# Mutational analysis of a nanobody against an archaeal acyl carrier protein

The target was an acyl carrier protein from Archaea, possibly a single domain of it. The binding site was largely helical, with some loop residues.

Target sequence: MTLDEEFKKQTVQLIEQTLELYKSAGVSPRIGEVWDVKNIGDFLCGFFVGEMVGSALSAFQVYHHREPTADEHMEIVNLVENYSKLIQEFFAKFN

Starting nanobody (VHH): QVQLVESGGGLAKPGGSLRLSCVATGTISNFFKVGWYRQAPGKDRELVAEIIGRFFVNYADSVKGRFTISRDDAKNAVYLQMSDLKSEDTAVYYCNIVRPRDVFDLRDVDAYWGQGTRVTVSS

Computed backbone of the complex, before any changes:
């Protein structure tokens, strides 16, 4: 099965809304209390990608009342990765 | 149903410090935003500090460098450490926690507020 178009649109909108919420925020100094991070921007970028994939997977279960197939899981990952340039450029400001 | 209980308010002298606490009756690990607002008599409620997601913070310009927000998810708590207090910090301080109703729409939210804790800064 493949992801429906409304689900894809909502996933993209989530990416955009979440970046907008972070747009003017500073980074918490407490990040170093848990993580030994050499590059803050790269760390936040990876964490954000994980957040978006995880949120979409959670929403999938809410919408469809089942686990995604392996193909649907990969479609979700690919959908987020289609925005990699936008995402990386956003978090580069914290390097 | 989430309920919030603030504590730590009181009377302080200028230059003094207070630590506000907000404890929730349920887990706060999934809340997208947690924060503190304040309202002085005759004024609109204003943002003081907020944590957005796990790693992002905002502060009102008037409190930057003097106040620090933090959260402790294991204790379901949000804190505001206030230092170098000024008379203009006198207000009722409200804890605020925000959860999306739908994971895909961060504008459609459930917002929870405490009843407030009073802070008075006077010489």
């Amino acid at each position: 099965m493949t992801l429906d178009e409304e689900f894809k649109k909502q996933t993209v909108q989530l990416i955009e809304q979440t970046l907008e919420l972070y747009k003017s925020a500073g980074v918490s100094p407490r990040i170093g209390e848990v993580w030994d991070v050499k590059n803050i921007g790269d760390f936040l970028c990876g964490f954000f990608v994980g957040e978006m994939v995880g949120s979409a997977l959670s929403a999938f279960q809410v919408y469809h009342h089942r686990e995604p197939t392996a193909d649907e899981h990969m479609e979700i990952v690919n959908l987020v990765e289609n925005y990699s340039k936008l995402i990386q450029e956003f978090f580069a400001k914290f390097n | 149903q989430v309920q919030l209980v603030e504590s730590g308010g009181g009377l302080a002298k200028p230059g003094g410090s207070l630590r506000l606490s907000c404890v929730a009756t349920g887990t706060i690990s999934n809340f997208f935003k947690v924060g503190w607002y304040r309202q002085a008599p005759g004024k609109d409620r204003e943002l003081v500090a907020e944590i957005i997601g796990r790693f992002f913070v905002n502060y009102a310009d008037s409190v930057k460098g003097r106040f620090t927000i933090s959260r402790d998810d294991a204790k379901n708590a949000v804190y505001l450490q206030m230092s170098d207090l000024k008379s203009e910090d006198t207000a009722v301080y409200y804890c605020n926690i925000v959860r999306p109703r739908d994971v895909f729409d961060l504008r459609d939210v459930d917002a929870y507020w405490g009843q407030g804790t009073r802070v008075t800064v006077s010489s």

Structures and binding outcomes alike were computational estimates, and none was measured. A script chose each set of mutations and applied it to the current lead, initially the starting nanobody. Residues are numbered sequentially along each chain, not by an antibody scheme.

## 1. F55Y/V103I

Binder Phe55 in CDR2 lay against target Ile31, Trp35, Phe43, Leu44 and Phe47, with a backbone hydrogen bond to Ser28. Val103 in CDR3 touched target Ser55 and Ala59. The design was superior by the score and became the current lead.

Tyr55 kept the backbone bond, hydrogen-bonded to target Trp35 and reached Arg30, while Ile103 added target Ser58. Either the hydroxyl's polar partner or the extra aliphatic packing could explain the gain.

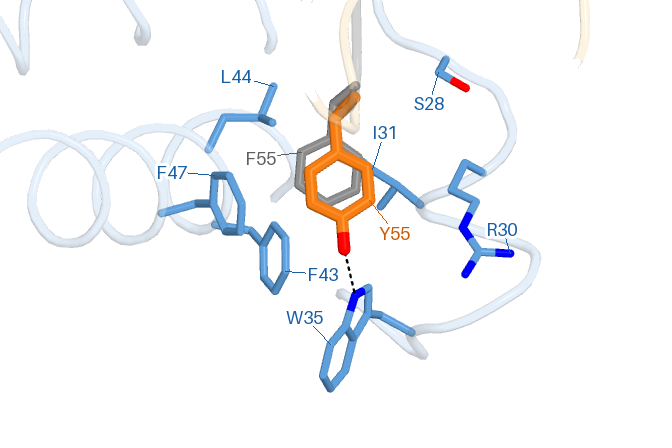
F55Y, with the old side chain gray, the new one orange and target residues, including Trp35 and Phe47, blue. Dashes in these pictures mark polar contacts in a single prediction; a bond that most other predictions lack is treated as absent in the text.

## 2. Y55F/F56Y

Tyr55, bonded to target Trp35, reverted to phenylalanine. Its neighbor Phe56, seated among target Tyr22, Ala25, Leu44, Phe91 and Phe94, gained a hydroxyl. This design scored as far inferior to the current lead and could not be placed reliably. Since the starting nanobody had accommodated Phe55, suspicion fell on the new hydroxyl in a mostly nonpolar pocket.

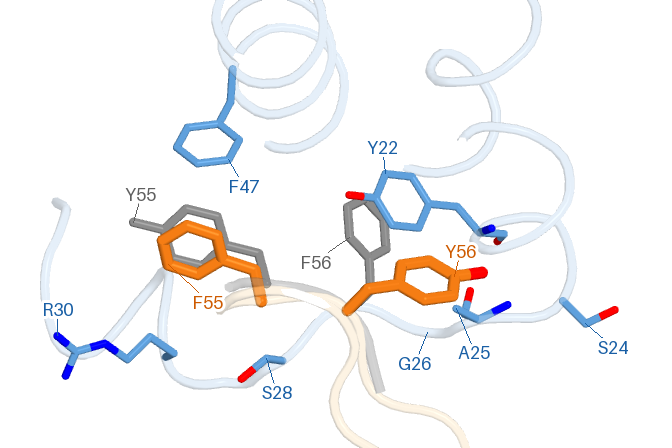
Y55F/F56Y laid onto the earlier pose, near target Tyr22, Ala25 and Phe47.

## 3. F56Y/N58E

Phe56 again became tyrosine, and Asn58, which touched target Ala25, became glutamate. The result was far inferior by the score, with no dependable binding geometry. A poorly tolerated hydroxyl at position 56 remained plausible, although the added charge could have contributed.

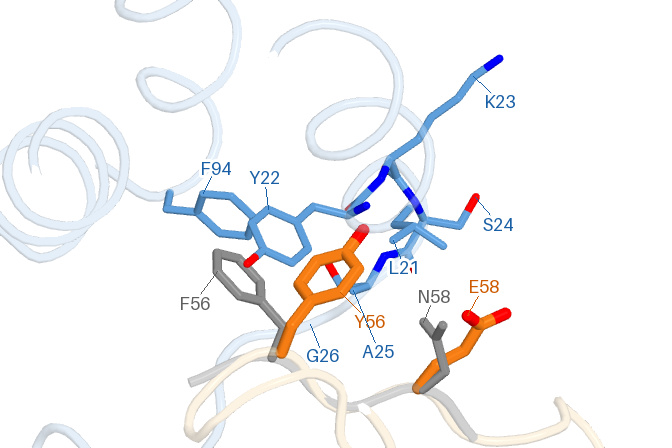
F56Y/N58E laid onto the earlier pose, near target Tyr22, Ala25 and Phe94.

## 4. F32N/F56S

Small polar residues replaced CDR1 Phe32, which rested on target Leu21, and the pocket residue Phe56. By the score, the design was far inferior. Its placement was uncertain, probably because two hydrophobic contacts were removed together.

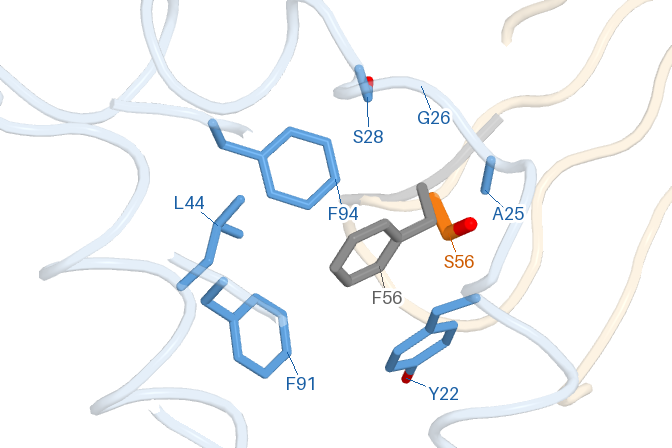
F56S laid onto the earlier pose, among target Tyr22, Leu44, Phe91 and Phe94.

## 5. Y55W/F56I/V57F

Three consecutive CDR2 residues changed: Tyr55 beside target Trp35, Phe56 in its pocket, and Val57, which touched target Ser28 and bonded backbone to backbone with Gly26. The combination proved far inferior to the current lead. No trustworthy complex emerged, so the loss could not be traced to one mutation.

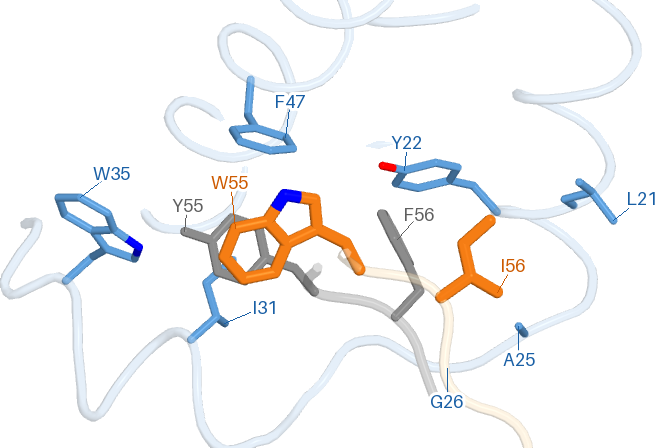
Y55W/F56I with target Tyr22, Ile31, Trp35 and Phe47.

## 6. Y55M/L106F

Methionine replaced Tyr55 beside target Trp35, and phenylalanine replaced CDR3 Leu106, which contacted target Leu14, Gln17 and Leu21. The score rated this design far inferior, and its orientation was unresolved. Losing the tyrosine's ring and hydroxyl, or crowding the target helix, may have been responsible.

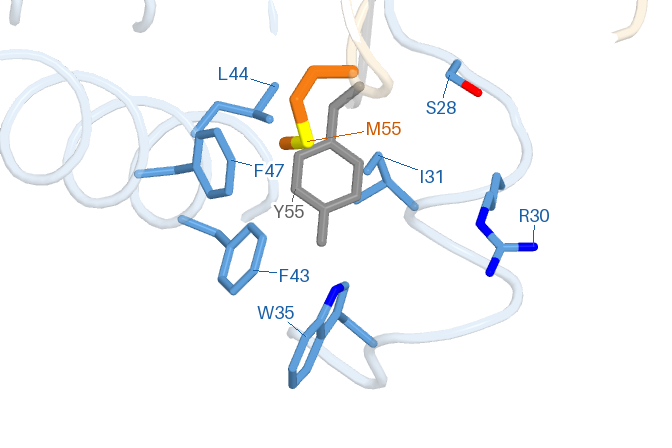
Y55M with target Ile31, Trp35, Phe43 and Phe47.

## 7. F56L/I103D

The pocket residue Phe56 became leucine, and Ile103, which lay on target Ser55, Ser58 and Ala59, became aspartate. The pair was inferior by the score.

Leu56 retained target Tyr22 and Ala25 but no longer reached Leu44, Phe91 or Phe94. Asp103 exchanged packing for a hydrogen bond to target Ser58, which apparently did not make up for the lost nonpolar contact.

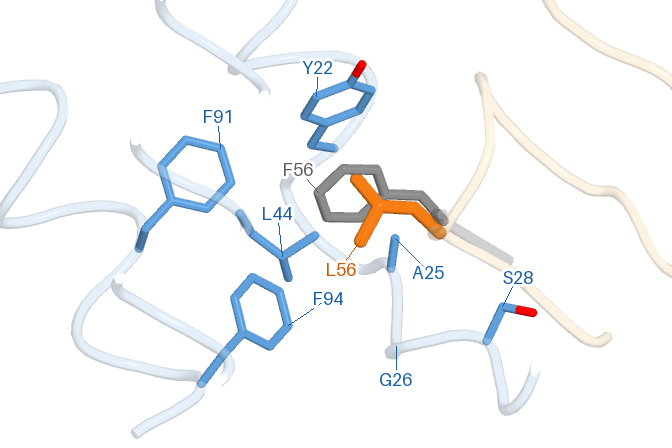
F56L with target Tyr22, Ala25, Leu44, Phe91 and Phe94.

## 8. F32S/F56Y/I103R

More polar residues replaced Phe32 on target Leu21, Phe56 in the pocket and Ile103 beside target Ala59. This design was far inferior by the score and lacked a credible pose. Every design containing Tyr56 had fared this way, though none tested it alone.

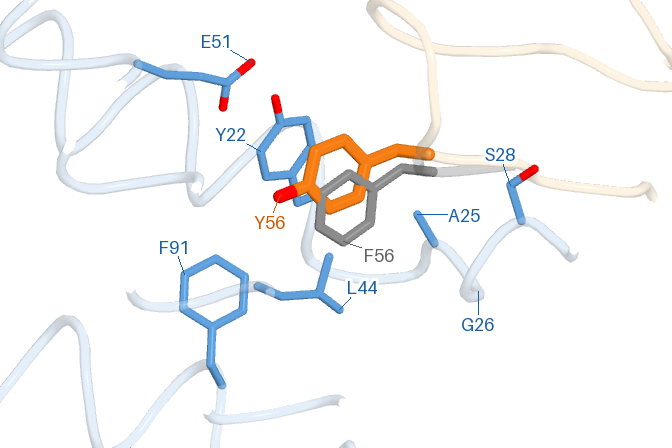
F56Y laid onto the earlier pose, near target Tyr22, Leu44 and Phe91.

## 9. G53R/F56W/N58K

Gly53 had no consistent target contact, Phe56 occupied the pocket, and Asn58 touched target Ala25. Mutating all three gave a design superior by the score, which became the current lead.

Trp56 preserved the pocket contacts and added target Gly26. Arg53 hydrogen-bonded to target Tyr22, and Lys58 grazed Ser24 and Ala25. Meanwhile, binder Ile52, Tyr55 and Leu106 lost contact with target Tyr22, Phe43 and Leu21, respectively. The larger ring may have filled the pocket better, but its contribution was not isolated.

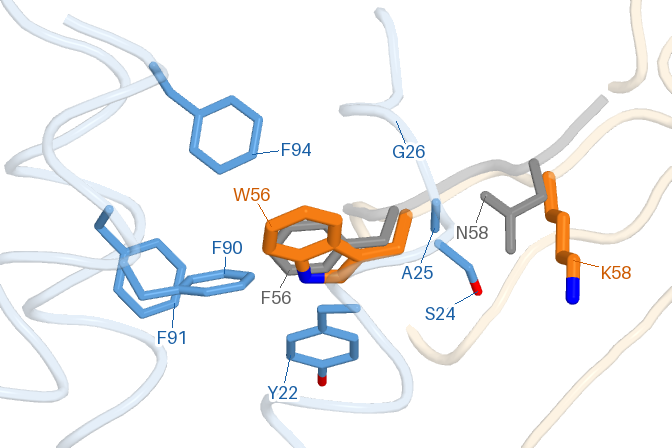
F56W/N58K with target Tyr22, Ser24, Gly26, Phe91 and Phe94.

## 10. I52V/V57A

Two side chains were shortened: Ile52, now on target Leu21, and Val57, on target Ser28. The score was essentially unchanged, and the current lead was retained.

Val52 touched target Leu21 and Tyr22. Ala57 lost the Ser28 contact but kept its bond to target Gly26, suggesting that the backbone mattered more than the side chain there.

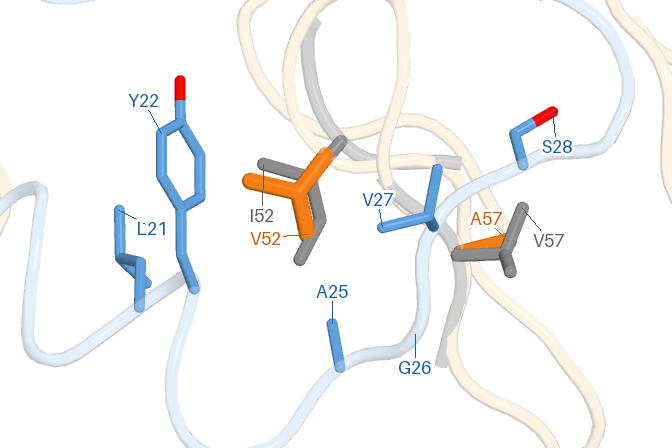
I52V/V57A with target Leu21, Tyr22, Gly26 and Ser28.

## 11. R53V/R54Y/I103W

Arg53 had bonded to target Tyr22, Arg54 sat near the likewise positive target Arg30, and Ile103 lay on target Ser55, Ser58 and Ala59. Their replacement produced a far inferior score and no reliable placement. The lost hydrogen bond or the bulk of Trp103 against a helix were possible causes.

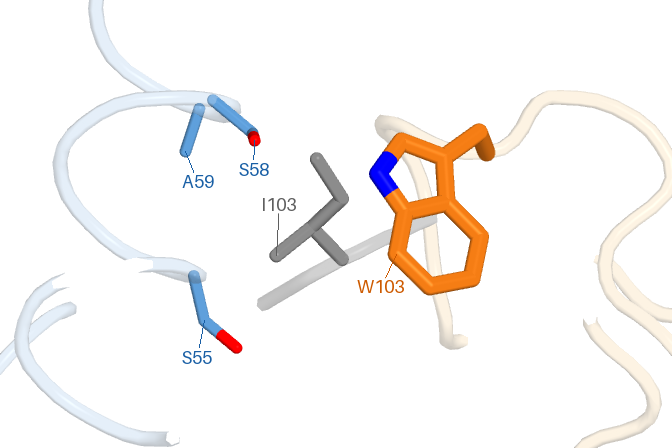
I103W laid onto the earlier pose, beside target Ser55, Ser58 and Ala59.

## 12. F32W/V57Y

Larger aromatics replaced Phe32 on target Leu21 and Val57 on target Ser28. By the score, the design was inferior to the current lead. Both new residues merely kept the existing contacts, while Trp56 lost target Gly26. The extra bulk may have shifted CDR2 without offering anything in return.

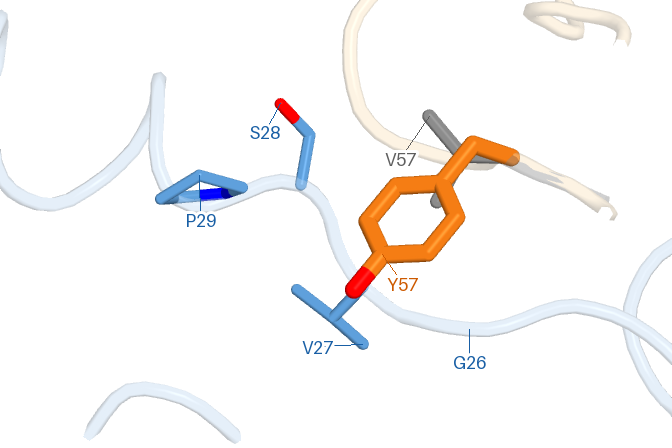
V57Y with target Gly26, Val27, Ser28 and Pro29.

## 13. F32L/R54A

Phe32 on target Leu21 became leucine, and Arg54 near target Arg30 became alanine. The design scored as superior and took over as the current lead.

Leu32 still touched target Leu21, and Ala54 settled against Phe47. Binder Ile52 and Tyr55 regained target Tyr22 and Phe43, respectively. Relief of charge repulsion was a likely reason, although the smaller residue at position 32 may also have helped.

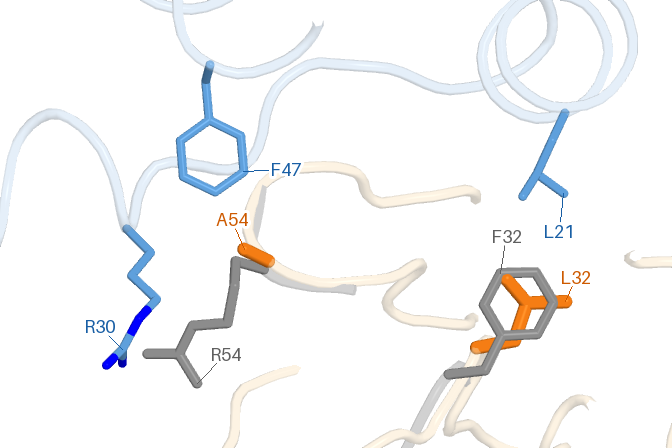
F32L/R54A with target Leu21, Arg30 and Phe47.

## 14. L32F/Y55S/F104Y

Leu32 on target Leu21 reverted, and Tyr55 beside target Trp35 became serine. CDR3 Phe104, which contacted target Phe7, Gln10, Thr11, Leu14 and Ala59, became tyrosine. The outcome was far inferior by the score.

The nanobody adopted a different pose. Phe32 still met target Leu21, but Ser55 of the binder made no lasting contact. Tyr104 took over the former Tyr55 site, including the bond to target Trp35, which suggested that this patch favored a tyrosine.

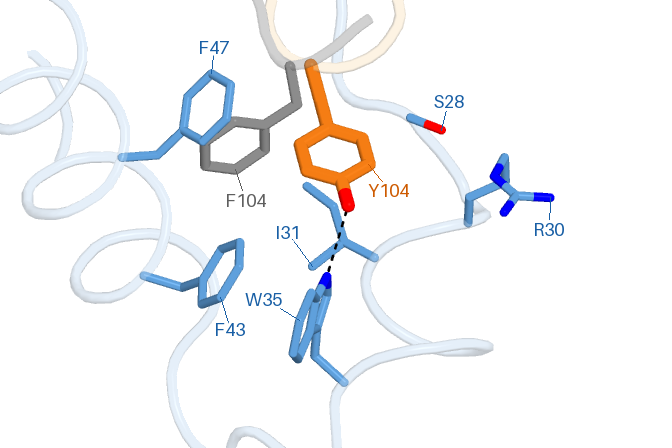
F104Y, with the old binder laid onto the new pose, near target Ile31, Trp35, Phe43 and Phe47.

## 15. R53K/A54G

In the current lead, Arg53 only brushed target Thr18, Tyr22, Glu51 and Met52, while Ala54 rested on Phe47. The mutated design was comparable by the score and was not carried forward.

Lys53 formed a hydrogen bond to target Tyr22 and a salt bridge with Glu51, and the Phe104 backbone bonded to target Gln13. Gly54 scarcely reached target Phe47. Reduced packing or greater flexibility may have offset the polar gains.

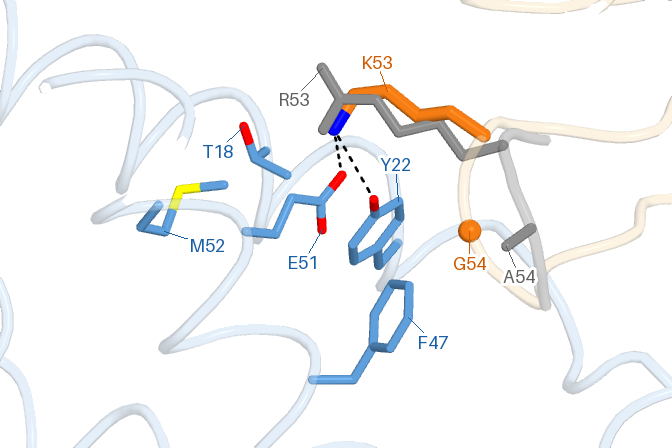
R53K/A54G with target Tyr22, Phe47 and Glu51.

## 16. I52V/Y55I

Ile52 had touched target Leu21 and Tyr22, while Tyr55 had contacted Arg30, Ile31, Phe43 and Phe47 and bonded to Trp35. The score placed this design far below the current lead.

Val52 kept both contacts. Ile55 kept the backbone bond to target Ser28 and gained Val27, but lost Arg30, Trp35 and Phe43. Binder Ala54, Trp56 and Val57 also lost contacts. Because I52V had been tolerated in design 10, Y55I was the likelier cause.

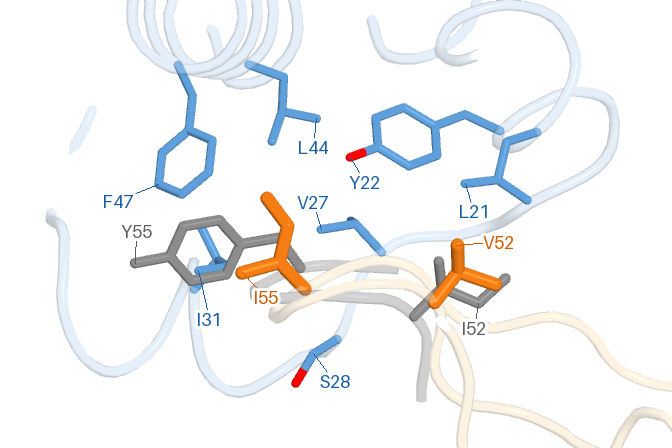
I52V/Y55I with target Leu21, Tyr22, Val27, Ile31 and Phe47.

## Final design and target preferences

Design 13 was the best overall, carrying F32L/G53R/R54A/F55Y/F56W/N58K/V103I. It was far superior to the starting nanobody by the score, and its interface was predicted with confidence.

Final sequence: QVQLVESGGGLAKPGGSLRLSCVATGTISNFLKVGWYRQAPGKDRELVAEIIRAYWVKYADSVKGRFTISRDDAKNAVYLQMSDLKSEDTAVYYCNIVRPRDIFDLRDVDAYWGQGTRVTVSS

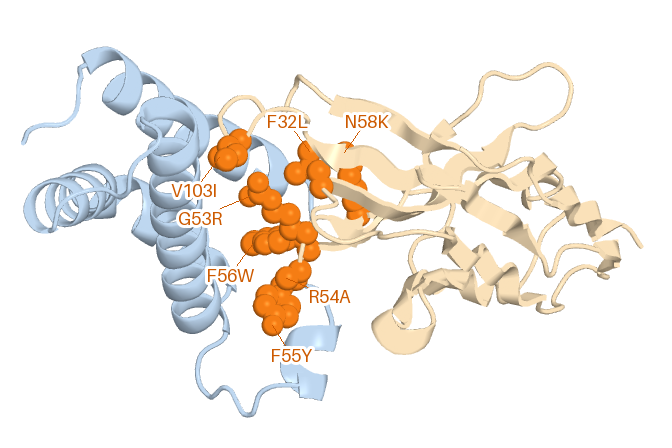
The final complex, with the target pale blue, the binder pale orange and side chains that differ from the start as orange spheres.

The predictions favored two aromatic anchors in CDR2. Tyr55 combined ring packing with a hydrogen bond to target Trp35, and Trp56 filled the pocket lined by target Tyr22, Leu44, Phe91 and Phe94. Backbone bonds from binder positions 55 and 57 held the target loop at Ser28 and Gly26. Nearby, Lys58 bonded to target Ser24, and framework Asp73 paired with target Arg30.

Around these anchors, the predictions favored modest nonpolar side chains at binder positions 32, 52, 57 and 103, and a small uncharged one at 54. Position 53 accepted arginine or lysine. Phe104 and Leu106 covered the helix around target Leu14, though neither was varied alone.

The predictions disfavored replacing Tyr55, placing a polar or smaller residue at 56, and introducing charge at 103 or bulky aromatics at 32, 57 or 103. Because every design combined mutations, each of these preferences remained an inference.